# Nanobody substitutions against the FilR1 middle domain-containing protein

The target was the methanogenesis regulatory protein FilR1 middle domain-containing protein from Methanobrevibacter, possibly just one domain of it.

Target sequence: MTRNKEHVEHYNTISKDIKFVSNSVIRLRILKELYEKPSNMKELTCVTDLSYSYVSSILSDLESRNMVCRKSNRFYLETSLKLQIENMIDFAILINLLEEIFNIVEGHVVDMLPNESIMEFHLLQDSVLMESDGINADMLDNVMEANLREADRACCILPVYSNILNGALNGLAENGNYVELRVSENLYGIYDENSKARYISAFKGRNNFLLIVTNRAMILGFFRDDGIFDKNRILISTGDDSLKWANNAFGYFKKN

Starting nanobody (VHH, 121 residues): EVQLLESGGGLVQPGGSLRLSCAASGFSVSTSWNSWVRQAPGKGPEWVSGIFGEKGGTYYADSVKGRFTISRDNSKNTLYLQMNSLRAEDTAVYYCARRNRVLTGDTGLYRGQGTLVTVSS

Computed backbone of the complex, before any changes:
Amino acid sequence: MTRNKEHVEHYNTISKDIKFVSNSVIRLRILKELYEKPSNMKELTCVTDLSYSYVSSILSDLESRNMVCRKSNRFYLETSLKLQIENMIDFAILINLLEEIFNIVEGHVVDMLPNESIMEFHLLQDSVLMESDGINADMLDNVMEANLREADRACCILPVYSNILNGALNGLAENGNYVELRVSENLYGIYDENSKARYISAFKGRNNFLLIVTNRAMILGFFRDDGIFDKNRILISTGDDSLKWANNAFGYFKKN
Amino acid sequence: EVQLLESGGGLVQPGGSLRLSCAASGFSVSTSWNSWVRQAPGKGPEWVSGIFGEKGGTYYADSVKGRFTISRDNSKNTLYLQMNSLRAEDTAVYYCARRNRVLTGDTGLYRGQGTLVTVSS
Repeated sequence: MTRNKEHVEHYNTISKDIKFVSNSVIRLRILKELYEKPSNMKELTCVTDLSYSYVSSILSDLESRNMVCRKSNRFYLETSLKLQIENMIDFAILINLLEEIFNIVEGHVVDMLPNESIMEFHLLQDSVLMESDGINADMLDNVMEANLREADRACCILPVYSNILNGALNGLAENGNYVELRVSENLYGIYDENSKARYISAFKGRNNFLLIVTNRAMILGFFRDDGIFDKNRILISTGDDSLKWANNAFGYFKKN
Repeated sequence: EVQLLESGGGLVQPGGSLRLSCAASGFSVSTSWNSWVRQAPGKGPEWVSGIFGEKGGTYYADSVKGRFTISRDNSKNTLYLQMNSLRAEDTAVYYCARRNRVLTGDTGLYRGQGTLVTVSS
């Protein structure tokens, strides 16, 4: 009965490789780059933004496991594992993405994110989770204000009102720049009265997410399960992939 | 291994200046959230300043805005804090801190051992 034994051995091999690949996002990024093209050390250190010695250590480990090989100063995915590695990389990326998202949003309300945006979460790979210890509560406001001050446009989903945020958005609008606001319906009156933005619309629901996307940055924030917006915990990026995610999320988000 | 080594602290008169340095290894300062945090005697940590992204956007607490300047030298992988117009309330141990991008497998907050700044007559 060799077919059943072959299936068990195949699953055991895949299980070991999945565990190894899934334990490191950095390893996944190196494997993904090598899947796309054979790469040298300069290219891999550039893509990962890590030291030569750290990348070299990871590559040495991958070589010892017969996942990559070296030819003429370039690294290649092993031919014998290309399809398995392709599927494992896709699955491991998804699993790590889901785990990272769970850690980011644990204890927070996230059910209002568009399904399309959830399916694109891998685009957030260049983002940074910013947290304060609660002693300097103005960190988020200062970060939002500084990024808006340097922007040429802003599209925002605003489930909260802040004088600092509104002031920064008004400064942007007064300079003739595009500002579009989608605000919680219970806040529409306050924004309509106090905002200089050209485009203001309302959405239904409470405890939505905060999204600010400019031509230069995106900022993403959530409410805690107790209904209070968490000013101490945001996701921020200036990277092109995260900006794409944020612009898409703004577009997917339905108005009232 | 992520390591951060602060230097440049010392005793200075009110109104004076100091420049703090933070030598980083095990990560690139150009792609992380890098910051200065201070802790005065008997108080909790207080965020002071941060720098983020390839374009080097800078951020400051209201208590130091206009007096402190954060910067970095990507070629030396070193973070700096220029502190001008120092006041007695700036007396603290200053720590260099780092967070990496998400999905890197290394998103922890790291800080060094700190460098003492004392502002006294």

Numbering runs sequentially along each chain, without an antibody scheme. The target site included strand residues Val128 to Glu131 and Ile236, loop residues such as Gln125 and Thr238, and helical surfaces around Glu100 and Val143.

All structures and binding effects described here were computed by a prediction model, and none was measured at the bench. Each candidate was built on the running best and compared with it, beginning with the starting nanobody, which could not be placed reliably on the target.

## Candidate 1: leucine 103 to glutamate

The binder's Leu103, in CDR3, had no assignable contacts. In the glutamate variant, predicted recognition of the target was poorer than for the starting design. Its placement was also uncertain, so the loss could not be traced to a particular charge clash.

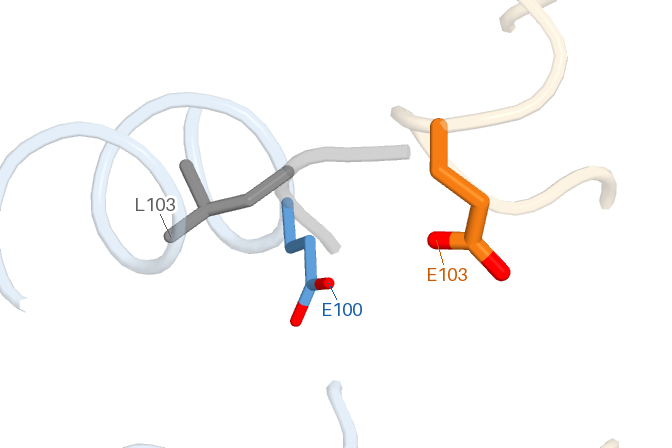
Leucine 103 to glutamate, with the old binder laid onto the new pose, the old side chain gray, the new one orange and target Glu100 blue. The close-ups each come from a single predicted structure, whose polar contacts are dashed; the text counts only contacts that most of the models share.

## Candidate 2: arginine 101 to proline

Arg101, also in CDR3, had no established partner. Proline here weakened the modelled interaction, and the binding mode stayed unresolved. Proline removes a backbone NH and restricts loop shape, either of which might have mattered.

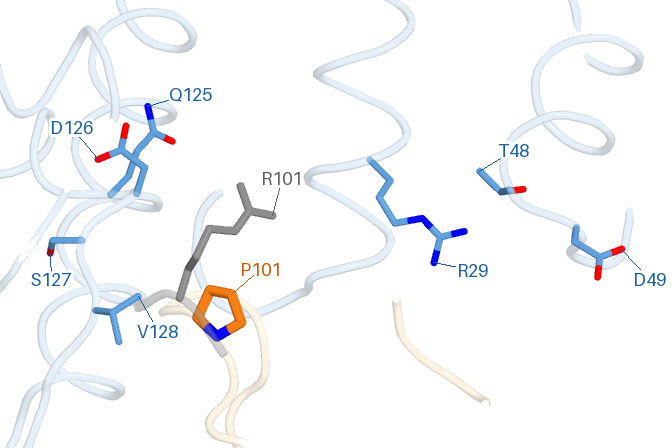
Arginine 101 to proline, shown with target residues including Gln125, Asp126 and Ser127.

## Candidate 3: tyrosine 59 to leucine

What CDR2's Tyr59 touched at this stage was unknown. The leucine variant lost predicted affinity. No dependable contacts emerged, though the missing ring or hydroxyl was a plausible cause.

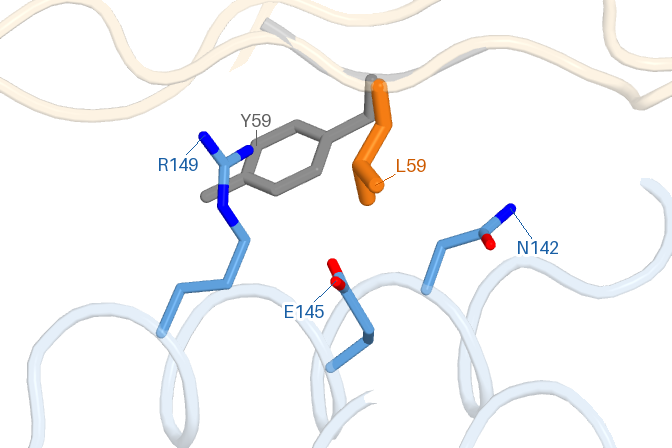
Tyrosine 59 to leucine, with the old binder overlaid on the new pose beside target Asn142, Glu145 and Arg149.

## Candidate 4: leucine 103 to aspartate

A short acidic side chain replaced Leu103, whose surroundings were undefined. Computed binding went down against the running best. This echoed glutamate, again without a trustworthy structure to explain it.

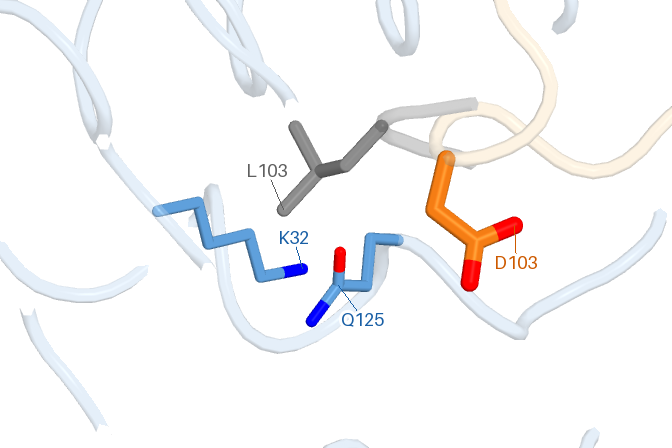
Leucine 103 to aspartate, with the old binder overlaid and target Lys32 and Gln125 drawn.

## Candidate 5: leucine 103 to tryptophan

The same CDR3 leucine became a bulky aromatic residue. The binding prediction was about unchanged, and the starting design remained the running best. Contacts were still unclear, but this version of the loop seemed to tolerate another hydrophobic side chain.

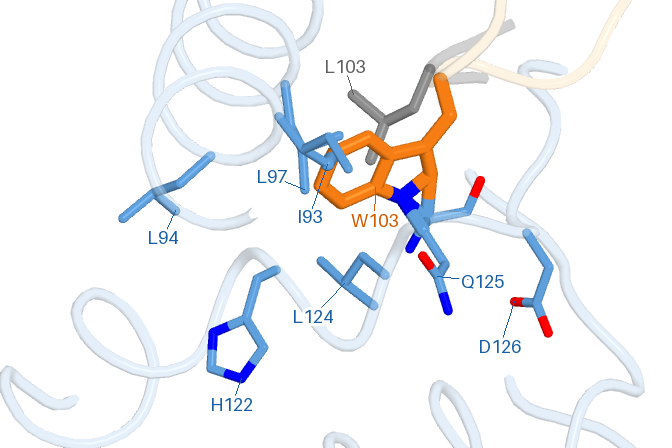
Leucine 103 to tryptophan, with target residues including Ile93, Leu97 and Leu124.

## Candidate 6: leucine 103 to glutamine

Leu103 was next exchanged for a neutral polar residue. In the glutamine variant, modelled recognition was poorer, with no settled pose. Since glutamine is uncharged, negative charge alone was unlikely to account for the losses at this position.

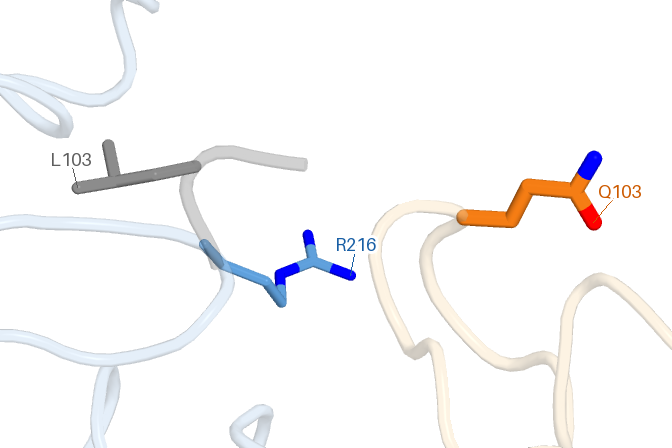
Leucine 103 to glutamine, with the old binder overlaid near target Arg216.

## Candidate 7: valine 102 to tryptophan

The neighbouring CDR3 residue, Val102, likewise had no defined contacts. Tryptophan was predicted to weaken the interaction. The complex was too uncertain to show whether the added bulk was responsible.

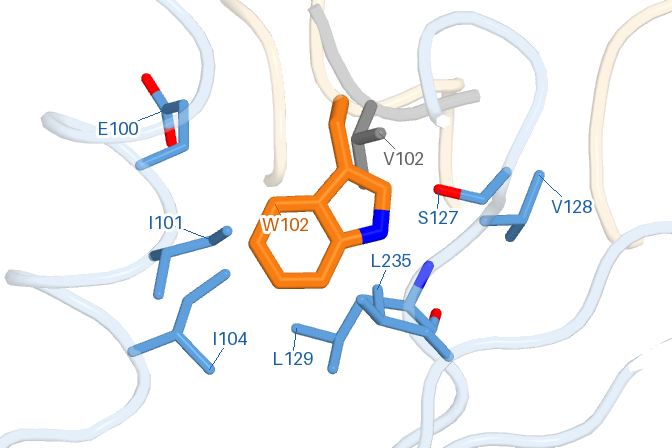
Valine 102 to tryptophan, among target residues including Glu100, Ile104 and Leu129.

## Candidate 8: valine 102 to glutamine

Here Val102 gave way to a flexible amide. This variant lost computed affinity and had no reliable placement. With both an aromatic and a polar replacement ranking lower, the position may have preferred valine's compact, branched shape.

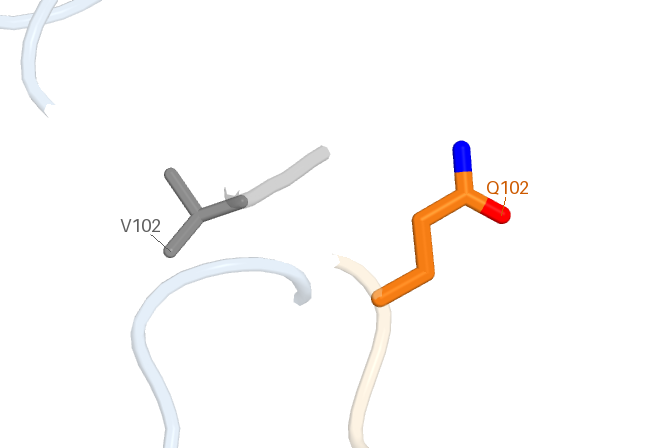
Valine 102 to glutamine, with the old binder overlaid and no target residue close enough to draw.

## Candidate 9: arginine 99 to glycine

This substitution removed the whole side chain of CDR3's Arg99, whose partners were undetermined. Predicted binding stayed roughly flat, so arginine was retained. The pose remained doubtful, but the side chain apparently contributed little net benefit.

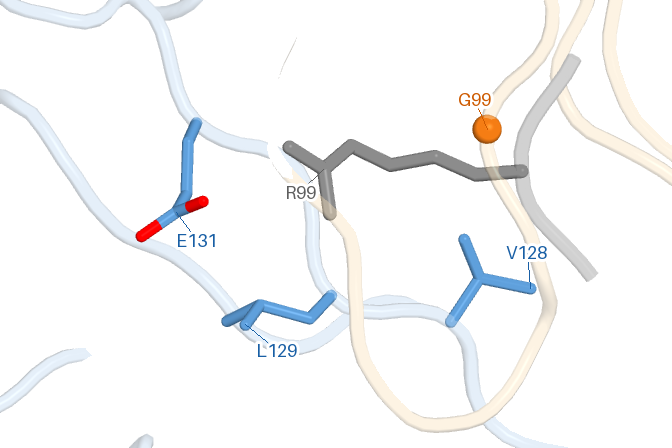
Arginine 99 to glycine, beside target Val128, Leu129 and Glu131.

## Candidate 10: phenylalanine 52 to tyrosine

Phe52, a CDR2 residue with no known contacts, received a hydroxyl on its ring. The prediction was for weaker binding than the running best. Extra size or polarity might have been unwelcome, although no firm geometry supported either reading.

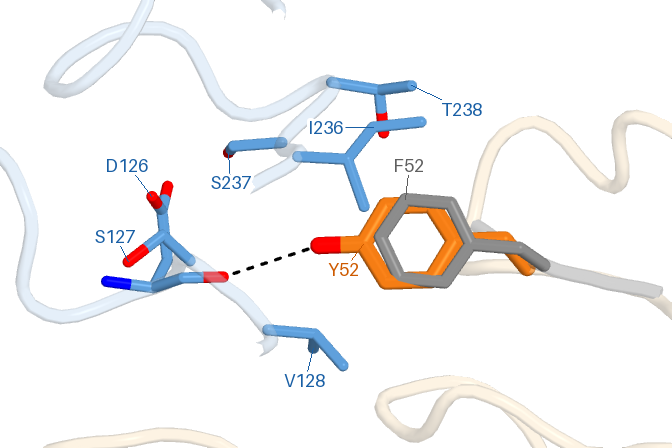
Phenylalanine 52 to tyrosine, with target residues including Val128, Ile236 and Thr238.

## Candidate 11: leucine 103 to glycine

Leu103, still without identifiable partners, was stripped of its side chain. In the glycine variant, expected recognition was poorer, and there were no credible contacts to say why. The starting design remained the running best.

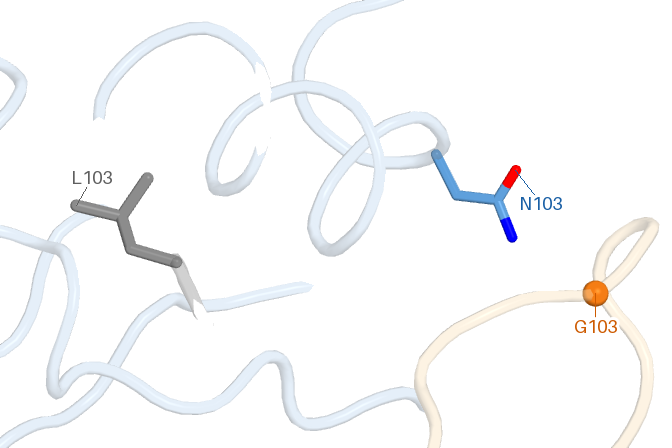
Leucine 103 to glycine, with the old binder overlaid and the target's Asn103 drawn.

## Candidate 12: glycine 105 to lysine

Gly105 in CDR3, another residue with undefined contacts, acquired a long, positively charged side chain. Lysine weakened the computed interaction. Placement was again unreliable, but the loop may have needed glycine's small size or backbone freedom.

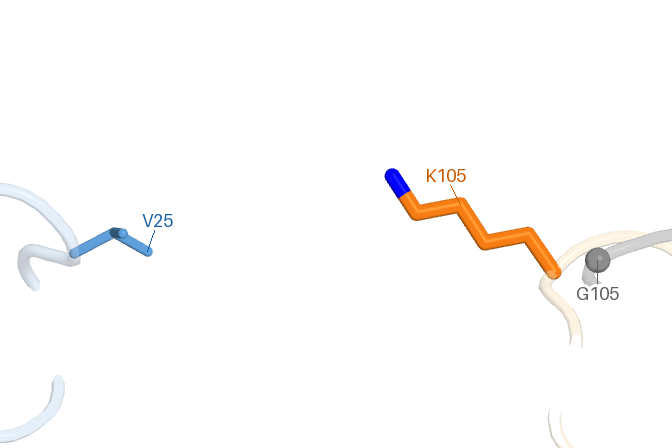
Glycine 105 to lysine, shown with target Val25.

## Candidate 13: phenylalanine 52 to leucine

The ring of Phe52, which had no assignable partners, was replaced by a smaller aliphatic side chain. The leucine variant gained a great deal of predicted affinity and became the running best.

The nanobody now had a well-defined pose, with Leu52 nestled against target Val128, Met130 and Ile236. These strand residues formed a hydrophobic patch. Branched leucine probably fitted it better than a broad, rigid ring, which would also agree with the poorer result for tyrosine.

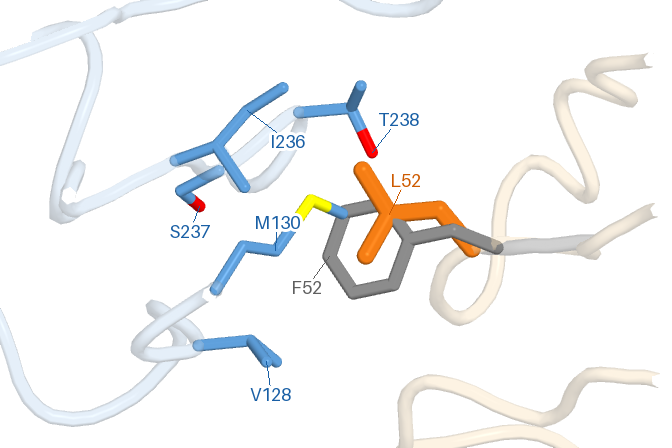
Phenylalanine 52 to leucine, with target residues including Val128, Met130 and Ile236.

## Candidate 14: glycine 57 to alanine

In the Leu52 design, CDR2's Gly57 made no consistent contact with the target. With alanine there, modelled binding went up, and the substitution was carried forward.

The new residue only grazed target Thr238, which hardly explained the gain. Alanine allows fewer backbone conformations than glycine, so it may have steadied the loop carrying Leu52.

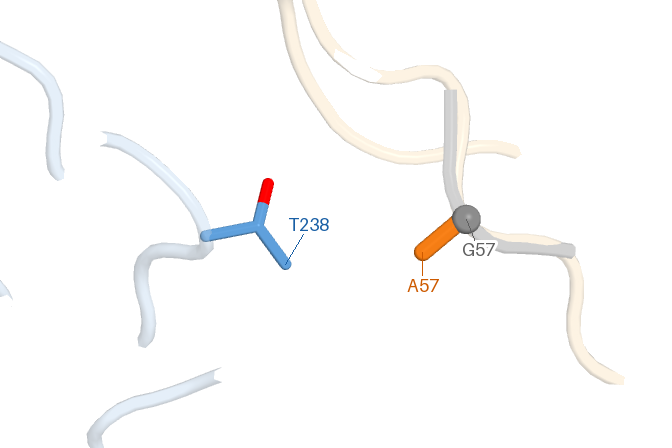
Glycine 57 to alanine, with the old binder overlaid beside target Thr238.

## Candidate 15: leucine 103 to glycine, alongside Leu52 and Ala57

The binder's Leu103 now rested against target Asn96, Leu97 and Gln125, while its backbone hydrogen-bonded to Glu100. On changing it to glycine, the binding prediction improved, making this the running best.

Gly103 gave up the side-chain packing but kept the bond to Glu100. Nearby, binder Arg101 gained a hydrogen bond to the backbone of target Gln125. Removing leucine may have let CDR3 settle more favorably against that loop. The same substitution had ranked worse in the starting design, so the benefit seemed to depend on one or both CDR2 changes.

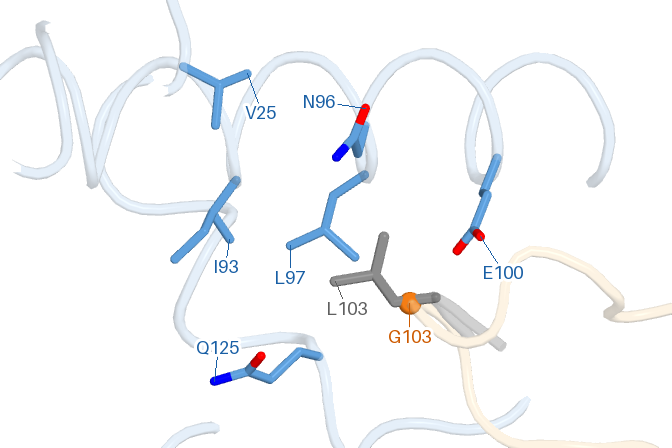
Leucine 103 to glycine, with target residues including Asn96, Leu97, Glu100 and Gln125.

## Candidate 16: arginine 99 to glutamine

The binder's Arg99 lay against target Val128 and Leu129, hydrogen-bonded to the Leu129 backbone and formed a salt bridge with Glu131. In the glutamine variant, predicted recognition was essentially intact, and the running best kept arginine.

Gln99 hydrogen-bonded to the backbones of target Leu129 and Glu131, and both packed against Glu131 and bonded to its side chain. Binder Trp33 also picked up contact with target Met139. These interactions may have offset the lost salt bridge, though the earlier glycine result also suggested that the charge was dispensable.

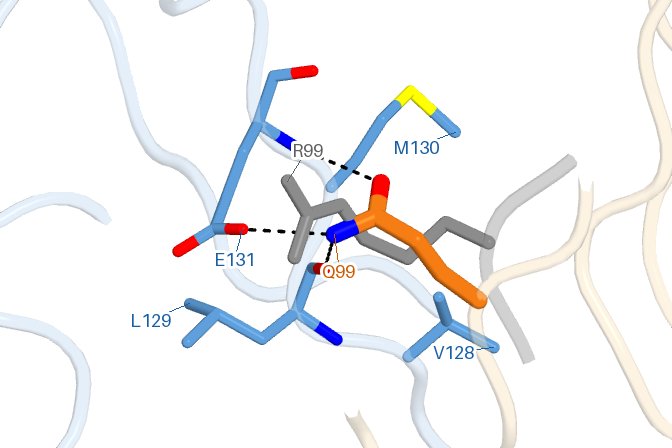
Arginine 99 to glutamine, along target Val128, Leu129, Met130 and Glu131.

## The resulting design and what the target wants

The best design overall was candidate 15, combining phenylalanine 52 to leucine, glycine 57 to alanine and leucine 103 to glycine. It ranked far above the start, with a confidently predicted interface.

Final sequence: EVQLLESGGGLVQPGGSLRLSCAASGFSVSTSWNSWVRQAPGKGPEWVSGILGEKGATYYADSVKGRFTISRDNSKNTLYLQMNSLRAEDTAVYYCARRNRVGTGDTGLYRGQGTLVTVSS

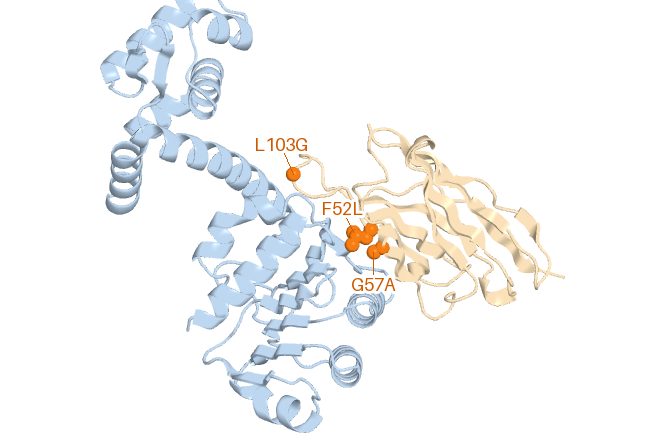
The whole final complex, with the target pale blue, the binder pale orange and side chains differing from the start as orange spheres.

Above all, the predictions favored leucine at binder position 52 against target Val128, Met130 and Ile236, with CDR1's Trp33 sharing that patch. Binder aromatics also covered a helix: framework Trp47 met target Met139 and Asn142, while Tyr59 lay across Val143, Ala146 and Asn147, hydrogen-bonding to the last. Binder Lys55 bonded to the target's Thr238 backbone and paired with Asp240, whereas framework Lys65 sat near the like-charged target Arg149. The roles of these tryptophans and lysines were not tested by substitution.

In CDR3, the modelled interface relied heavily on backbone hydrogen bonds. Binder Arg99 and Arg101 reached the target backbone at Leu129 and Gln125, compact Val102 paired backbone to backbone with Ser127, and Gly103 and Gly105 offered their backbones to Glu100. Glutamine served about as well as arginine at 99.

The predictions favored alanine at binder position 57, and glycine at 103 only once CDR2 had changed. They disfavored phenylalanine or tyrosine at 52 and, in the starting background, leucine at 59, proline at 101, tryptophan or glutamine at 102, acidic residues or glutamine at 103, and lysine at 105.